Shaping a minibinder for a Sphingomonadales VOC domain-containing protein

This site poses a problem of mixed chemistry. On the target, a VOC domain-containing protein from Sphingomonadales, nonpolar side chains lie among arginines, acids and exposed backbone, spread over strands, loops and a helix. A binder has to cover that surface while compensating the polar groups it takes away from water.

Target sequence: MIGTKLAGGMVQNGHLVEDLDEAMHHFSTTLGAGPFFVLPPRRFVELFHDGEPASESMIAEVAMGQLGPVQIELIVPAAGPSTYRRFLDHGGYGLHHFGYLTDDYDAVRADAIARGLRPATEGRSQATRVCYLEDPEHPDQPVLELIENCQTIADTFAMVAGAHAGWDGTDPVRYL

Starting minibinder, 73 residues: MPRKLTPKEKRKREVLELIAIFIRRNLAEFRAAIEELDNADDDDRERALDAAEIYLEQALYYIRLYRKHARER

This is the structural model for those sequences.
Amino acid sequence: MIGTKLAGGMVQNGHLVEDLDEAMHHFSTTLGAGPFFVLPPRRFVELFHDGEPASESMIAEVAMGQLGPVQIELIVPAAGPSTYRRFLDHGGYGLHHFGYLTDDYDAVRADAIARGLRPATEGRSQATRVCYLEDPEHPDQPVLELIENCQTIADTFAMVAGAHAGWDGTDPVRYL
Amino acid sequence: MPRKLTPKEKRKREVLELIAIFIRRNLAEFRAAIEELDNADDDDRERALDAAEIYLEQALYYIRLYRKHARER
Repeated sequence: MIGTKLAGGMVQNGHLVEDLDEAMHHFSTTLGAGPFFVLPPRRFVELFHDGEPASESMIAEVAMGQLGPVQIELIVPAAGPSTYRRFLDHGGYGLHHFGYLTDDYDAVRADAIARGLRPATEGRSQATRVCYLEDPEHPDQPVLELIENCQTIADTFAMVAGAHAGWDGTDPVRYL
Repeated sequence: MPRKLTPKEKRKREVLELIAIFIRRNLAEFRAAIEELDNADDDDRERALDAAEIYLEQALYYIRLYRKHARER
């Protein structure tokens, strides 16, 4: 069962936003998330959407900031086809995905597909492999993102979470 | 004796630390892509070289970004 194979549980909520600075301000001042680290433009080494090779990136802007035990990922989608664009077509911006770390990426991905989820967008980022699994029967619900666990992803999550621990709310945005 | 970092110094250290993580990752992936060449057929060779170029370009980008942040006051 997918849920029991996702050791460590849900680690990230991914939000699609229209204006990154406005969203970081809202999440930090209203909810106490942060500090947020704004990443420079990122490229996927390989990216597939609906089984076809896709452009080098589906993300125009992205920031990561912690809120308690969960990392908040704020995403401004790029223009090309992606799971983000399909979600926007259904209801606009909002909570797009739950991100799960797994040590058993291929097996969990295969199990999800066997249960009827669609690997809509997937690829290898600079950090690790990721797969967005959509439920075609519930297109308005958040998507499941599998994130392959590795030392780099663990270090990145720990750094963002560590910056949040004991943080006093000042300087909520850190541009890389 | 070491002193507590100011908020500005802590922010700078956190940014530099995250950039360094990305430098190390891209260099490791570059090395892995180069190692794939040892047994690559023609198609796998081109894919490995394309990946290696991307990783090396990104590593250089992050090295320059690190230097930029390290120099800011």

All structures and binding outcomes here were predicted by computation, not measured. Each round was built on the current lead, initially the starting design, and compared with it. Residues belong to the binder unless marked as the target's.

Round 1. V15→D produced far looser predicted binding than the current lead. V15, in helix 1, had rested against target L176, and the aspartate variant could not be placed reliably on the target. Pressing a carboxylate against a leucine probably cost hydration with nothing in return.

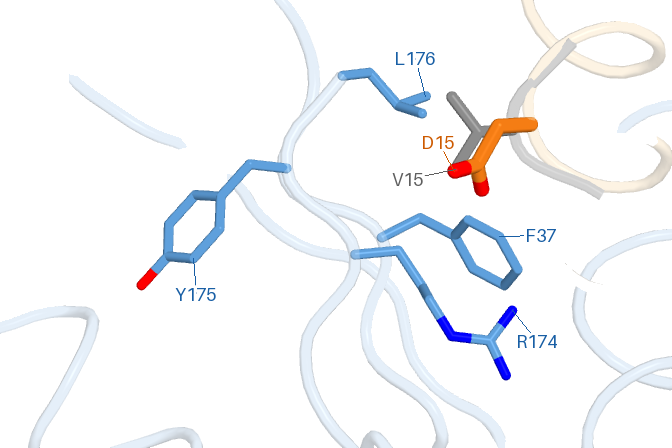
V15→D near target F37, R174, Y175 and L176, with the old side chain gray, the new one orange and target residues blue. Dashes in these pictures mark polar contacts in a single prediction; some don't hold up in repeat predictions, and the text doesn't count them.

Round 2. As far as modelled binding went, Y55→K was strongly detrimental. The tyrosine, in helix 2, had leaned on target V45, and with lysine no convincing complex emerged. A flexible, charged chain was presumably a poor substitute for the broad face of a ring.

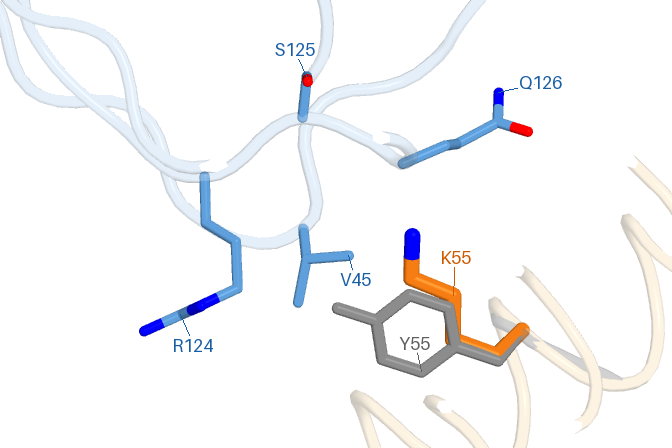
Y55→K laid onto the earlier design's pose, with target V45, R124, S125 and Q126.

Round 3. For N26→K/Y61→F/Y62→F, the predicted result was a large loss of binding relative to the current lead. N26 had grazed target Q126, while both tyrosines lay against target P40. The variant had no dependable binding geometry, and the added charge could not be separated from the missing hydroxyls as a cause.

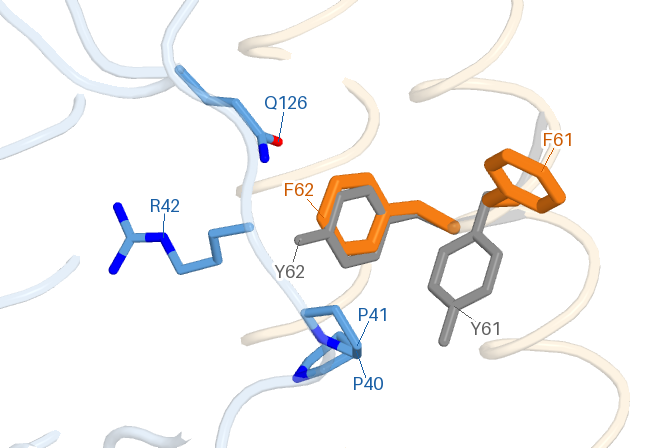
Y61→F/Y62→F laid onto the earlier design's pose, with target P40, P41, R42 and Q126.

Round 4. The Y61→D/L65→V/H69→F variant was expected to bind far less avidly than the current lead. Y61 had covered target P40, L65 and H69 had met target L176, and H69 had also hydrogen-bonded to that residue's backbone. The variant's placement was uncertain. Losing a ring, shortening a nonpolar chain and removing a hydrogen-bonding group could each have contributed.

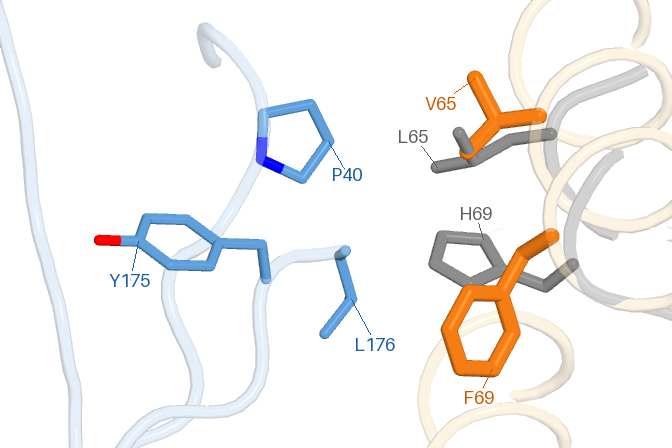
L65→V/H69→F laid onto the earlier design's pose, with target P40, Y175 and L176.

Round 5. H69→N gave looser computed binding than the current lead. Histidine had supplied both packing and a backbone hydrogen bond at target L176, whereas asparagine only brushed target Y175 and L176. F22 also lost touch with target L176, and I54 with target R43. Asparagine can form hydrogen bonds, but it seemed too small to fill this position.

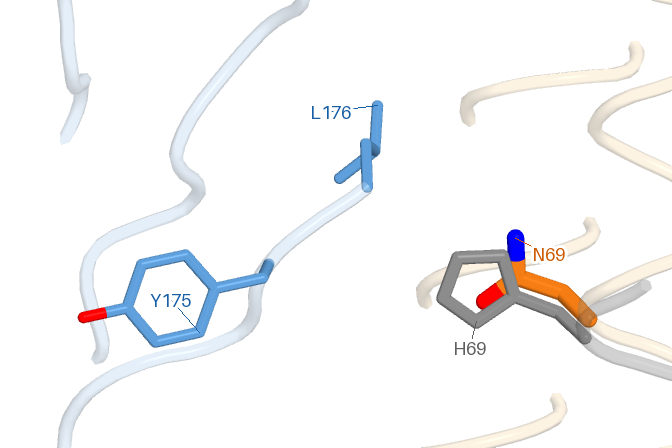
H69→N beside target Y175 and L176.

Round 6. For predicted binding, V15→K was detrimental. Lysine kept valine's contact with target L176 and also lay along target R174. Y62 gained a hydrogen bond to target Q126, while F22 parted from target L176. Lysine's methylenes may explain why it fared less badly than aspartate, although its charge was probably unwelcome beside an arginine.

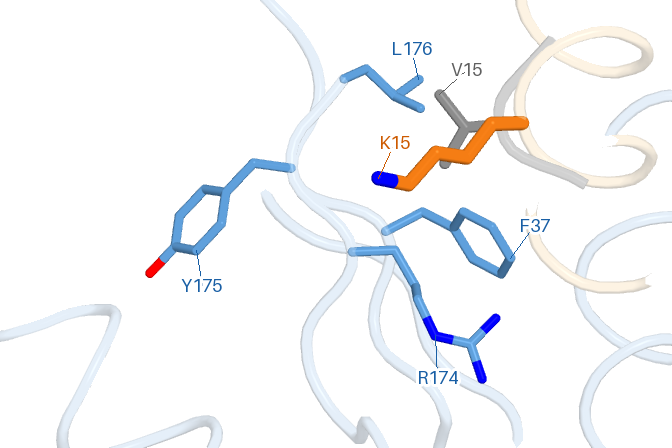
V15→K beside target F37, R174, Y175 and L176.

Round 7. Binding was modelled for Y62→F, and the result was parity with the current lead, which was retained. Phenylalanine sat on target P40 as tyrosine had, suggesting that the ring did the work. This change alone therefore did not account for round 3.

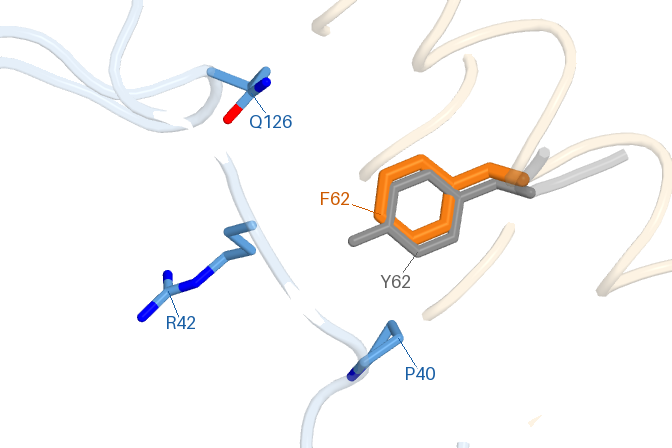
Y62→F beside target P40, R42 and Q126.

Round 8. The R25→V variant was predicted to bind about as well as the current lead and was not kept. Arginine, in helix 1, had touched target A127 and T152 and hydrogen-bonded to the A127 backbone. Valine retained only the T152 contact. Meanwhile E29 gained hydrogen bonds to target S125 and the backbone of target Q126, and V15 reached target R174, perhaps offsetting the loss.

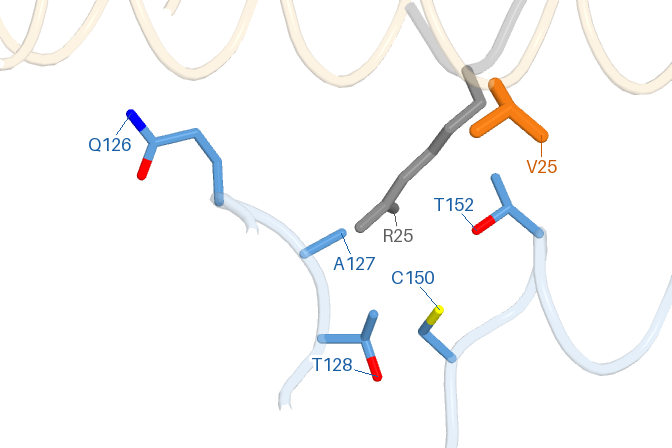
R25→V beside target Q126, A127, T128, C150 and T152.

Round 9. R11→S produced tighter predicted binding, and this variant became the current lead. R11, in helix 1, had lain against target R174, putting like charges together. Serine instead touched and hydrogen-bonded to target D171 and R174, and V15 settled against target F37 and R174. The likely benefit was trading repulsion for a small hydroxyl able both to donate and to accept hydrogen bonds.

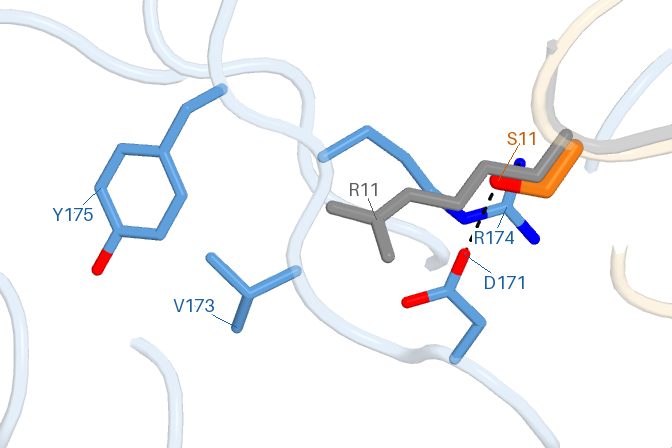
R11→S beside target D171, V173, R174 and Y175.

Round 10. In terms of computed binding, I54→L was neutral, so isoleucine stayed. In the current lead this helix 2 residue touched target V45, and leucine reached target R43 as well. Either branched nonpolar shape apparently served, and the added contact brought no clear advantage.

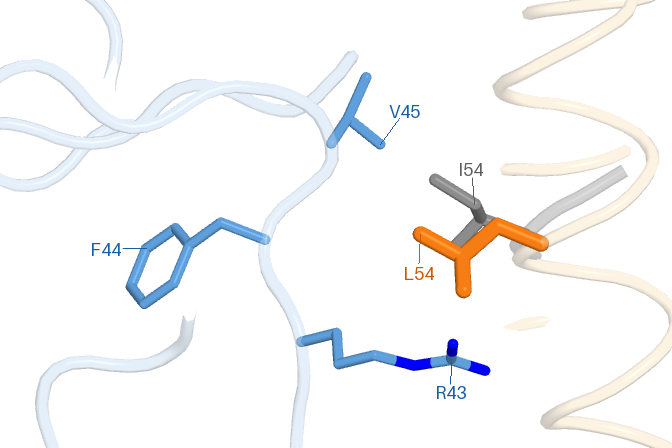
I54→L beside target R43, F44 and V45.

Round 11. For A51→Q, predicted binding came out level with the current lead, and alanine was retained. Glutamine lay against target V45, which alanine had only skimmed from helix 2. Q58 gained a hydrogen bond to target Q126 and Y62 met target R42, but H69 lost its bond to the backbone of target L176. These shifts may have cancelled out.

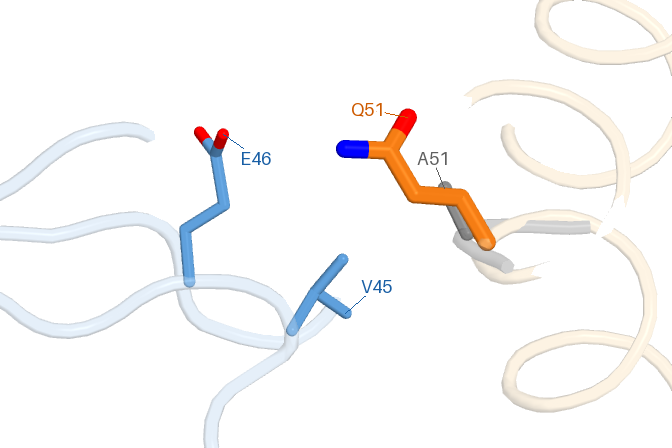
A51→Q beside target V45 and E46.

Round 12. The S11→Q/V15→W/L18→F variant was expected to bind far less avidly than the current lead. S11 had bonded to target D171 and R174, V15 had fitted against target F37, R174 and L176, and L18 against target F37, M159 and L176. No trustworthy arrangement was found for the variant. Enlarging all three on one helical face plausibly overcrowded the interface, though no single change could be blamed.

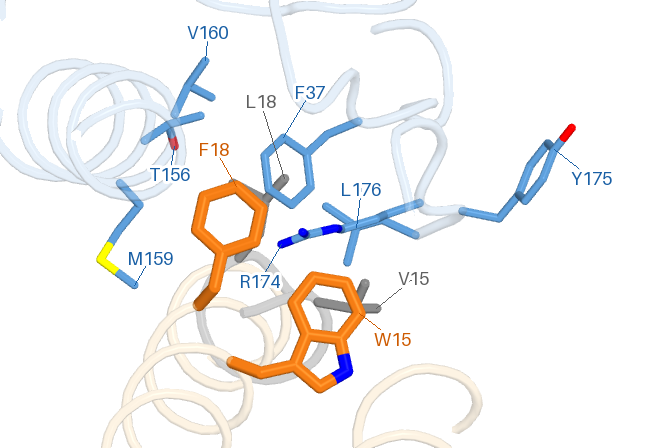
V15→W/L18→F among target F37, T156, M159, R174 and L176.

Round 13. R47→Q/Y61→L/L65→V, all in helix 2, gave looser modelled binding than the current lead. Position 47 scarcely reached target E46 either way, and V65 still met target L176, but L61 gave up most of tyrosine's contact with target P40. Although L18 gained target T156, I21 left target M159 and H69 lost its bond to the backbone of target L176. Thinner packing along helix 2 was a possible cause, with the individual effects unresolved.

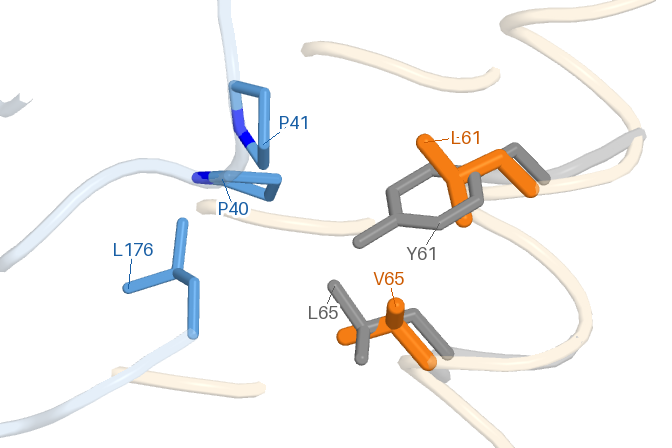
Y61→L/L65→V beside target P40, P41 and L176.

Round 14. As far as predicted binding went, N26→D was beneficial, and it joined S11 in the current lead. Asparagine, in helix 1, had hardly touched target Q126, whereas aspartate formed a salt bridge with target R42. E29 also moved against target Q126 and hydrogen-bonded to the target backbone at Q126 and A127. Adding a complementary charge with almost no change in size was the likely advantage.

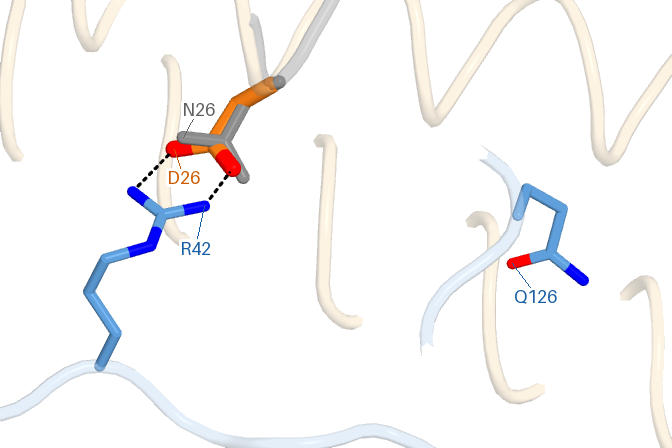
N26→D beside target R42 and Q126.

Round 15. Binding was computed for V15→A/E17→Y/Y55→I, and the result was a large loss relative to the current lead. A15 gave up valine's contacts with target F37 and R174 and only grazed target L176. Y17 touched target M159, as glutamate had. Y55 had by now been lying against target V45, S125 and Q126 and hydrogen-bonding to the last, but I55 merely brushed V45 and Q126. Packing was also lost between S11 and target D171, F22 and target L176, and A32 and target Q126, while I21 gained target T152. The contacts pointed toward positions 15 and 55 without isolating either.

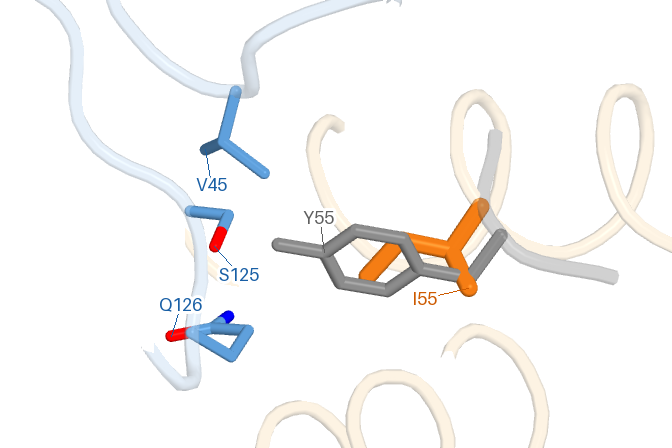
Y55→I beside target V45, S125 and Q126.

Round 16. The I19→L/R25→G/Q58→E variant was predicted to bind more avidly than the current lead, and all three changes were carried forward. Position 19 stayed against target L176, and position 58 kept its hydrogen bond to the backbone of target R43. R25 had been touching target T152 and the like-charged target R42, whereas glycine only skimmed target Q126 and T152. L18 gained contact with target T156, D26 with target Q126 and L65 with target P40, while E29 lost its hydrogen bonds to target residues 125 to 127. Relief of repulsion may have helped, but the credit belonged to the set: replacing R25 with valine had been neutral in an earlier background.

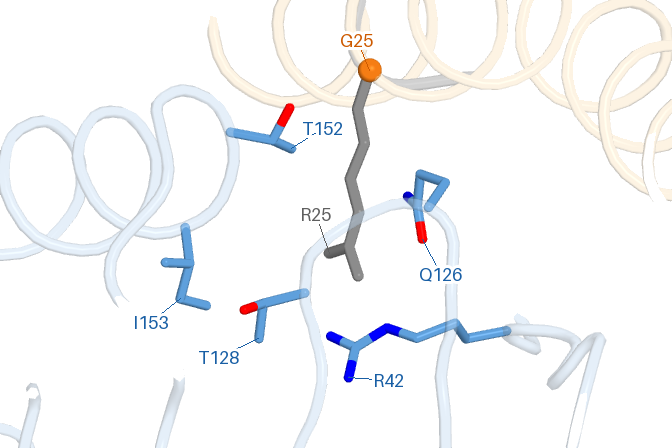
R25→G beside target R42, Q126, T128, T152 and I153.

Round 17. L18→N produced far looser predicted binding than the current lead and was discarded. Leucine had nestled among target F37, T156, M159 and L176, and the asparagine variant found no credible fit. A shorter, polar amide probably could neither fill that largely nonpolar patch nor satisfy its hydrogen bonds there.

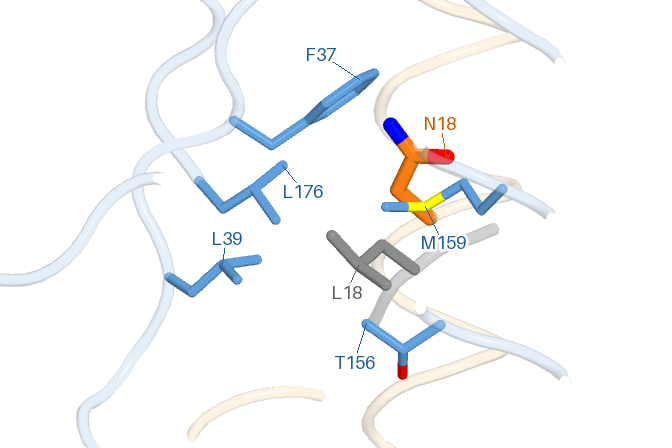
L18→N among target F37, L39, T156, M159 and L176.

The best design overall came from round 16. It carried R11→S/I19→L/R25→G/N26→D/Q58→E, had a confidently modelled interface, and was predicted to bind far better than the start.

Final sequence: MPRKLTPKEKSKREVLELLAIFIRGDLAEFRAAIEELDNADDDDRERALDAAEIYLEEALYYIRLYRKHARER

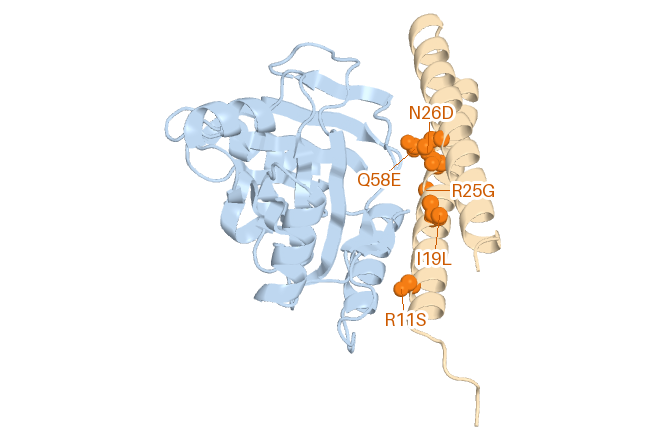
The whole final complex, with the target pale blue, the binder pale orange and side chains that differ from the start as orange spheres.

Taken together, the predictions favored a nonpolar face on helix 1, with V15, L18, L19 and F22 covering target F37, L39, M159 and L176. On helix 2 they favored tyrosine at 55 against target V45 and Q126, and histidine at 69 reaching the backbone of target Y175 and L176. Rings at 61 and 62 covered target P40 and P41, although position 61 was only ever changed in combination. Position 62 tolerated phenylalanine, 54 leucine and 51 glutamine.

Around that core, the predictions favored side chains compatible with the target's arginines: a small hydrogen-bonding residue at 11 near target D171 and R174, and an acid at 26, even though its salt bridge to target R42 was absent from the final model. Position 25 did not need arginine. The choices to avoid, by these predictions, were positive charge beside target R174, either charge at 15, a small polar residue at 18, lysine at 55, a shorter side chain at 69, and added bulk at 11, 15 and 18 together.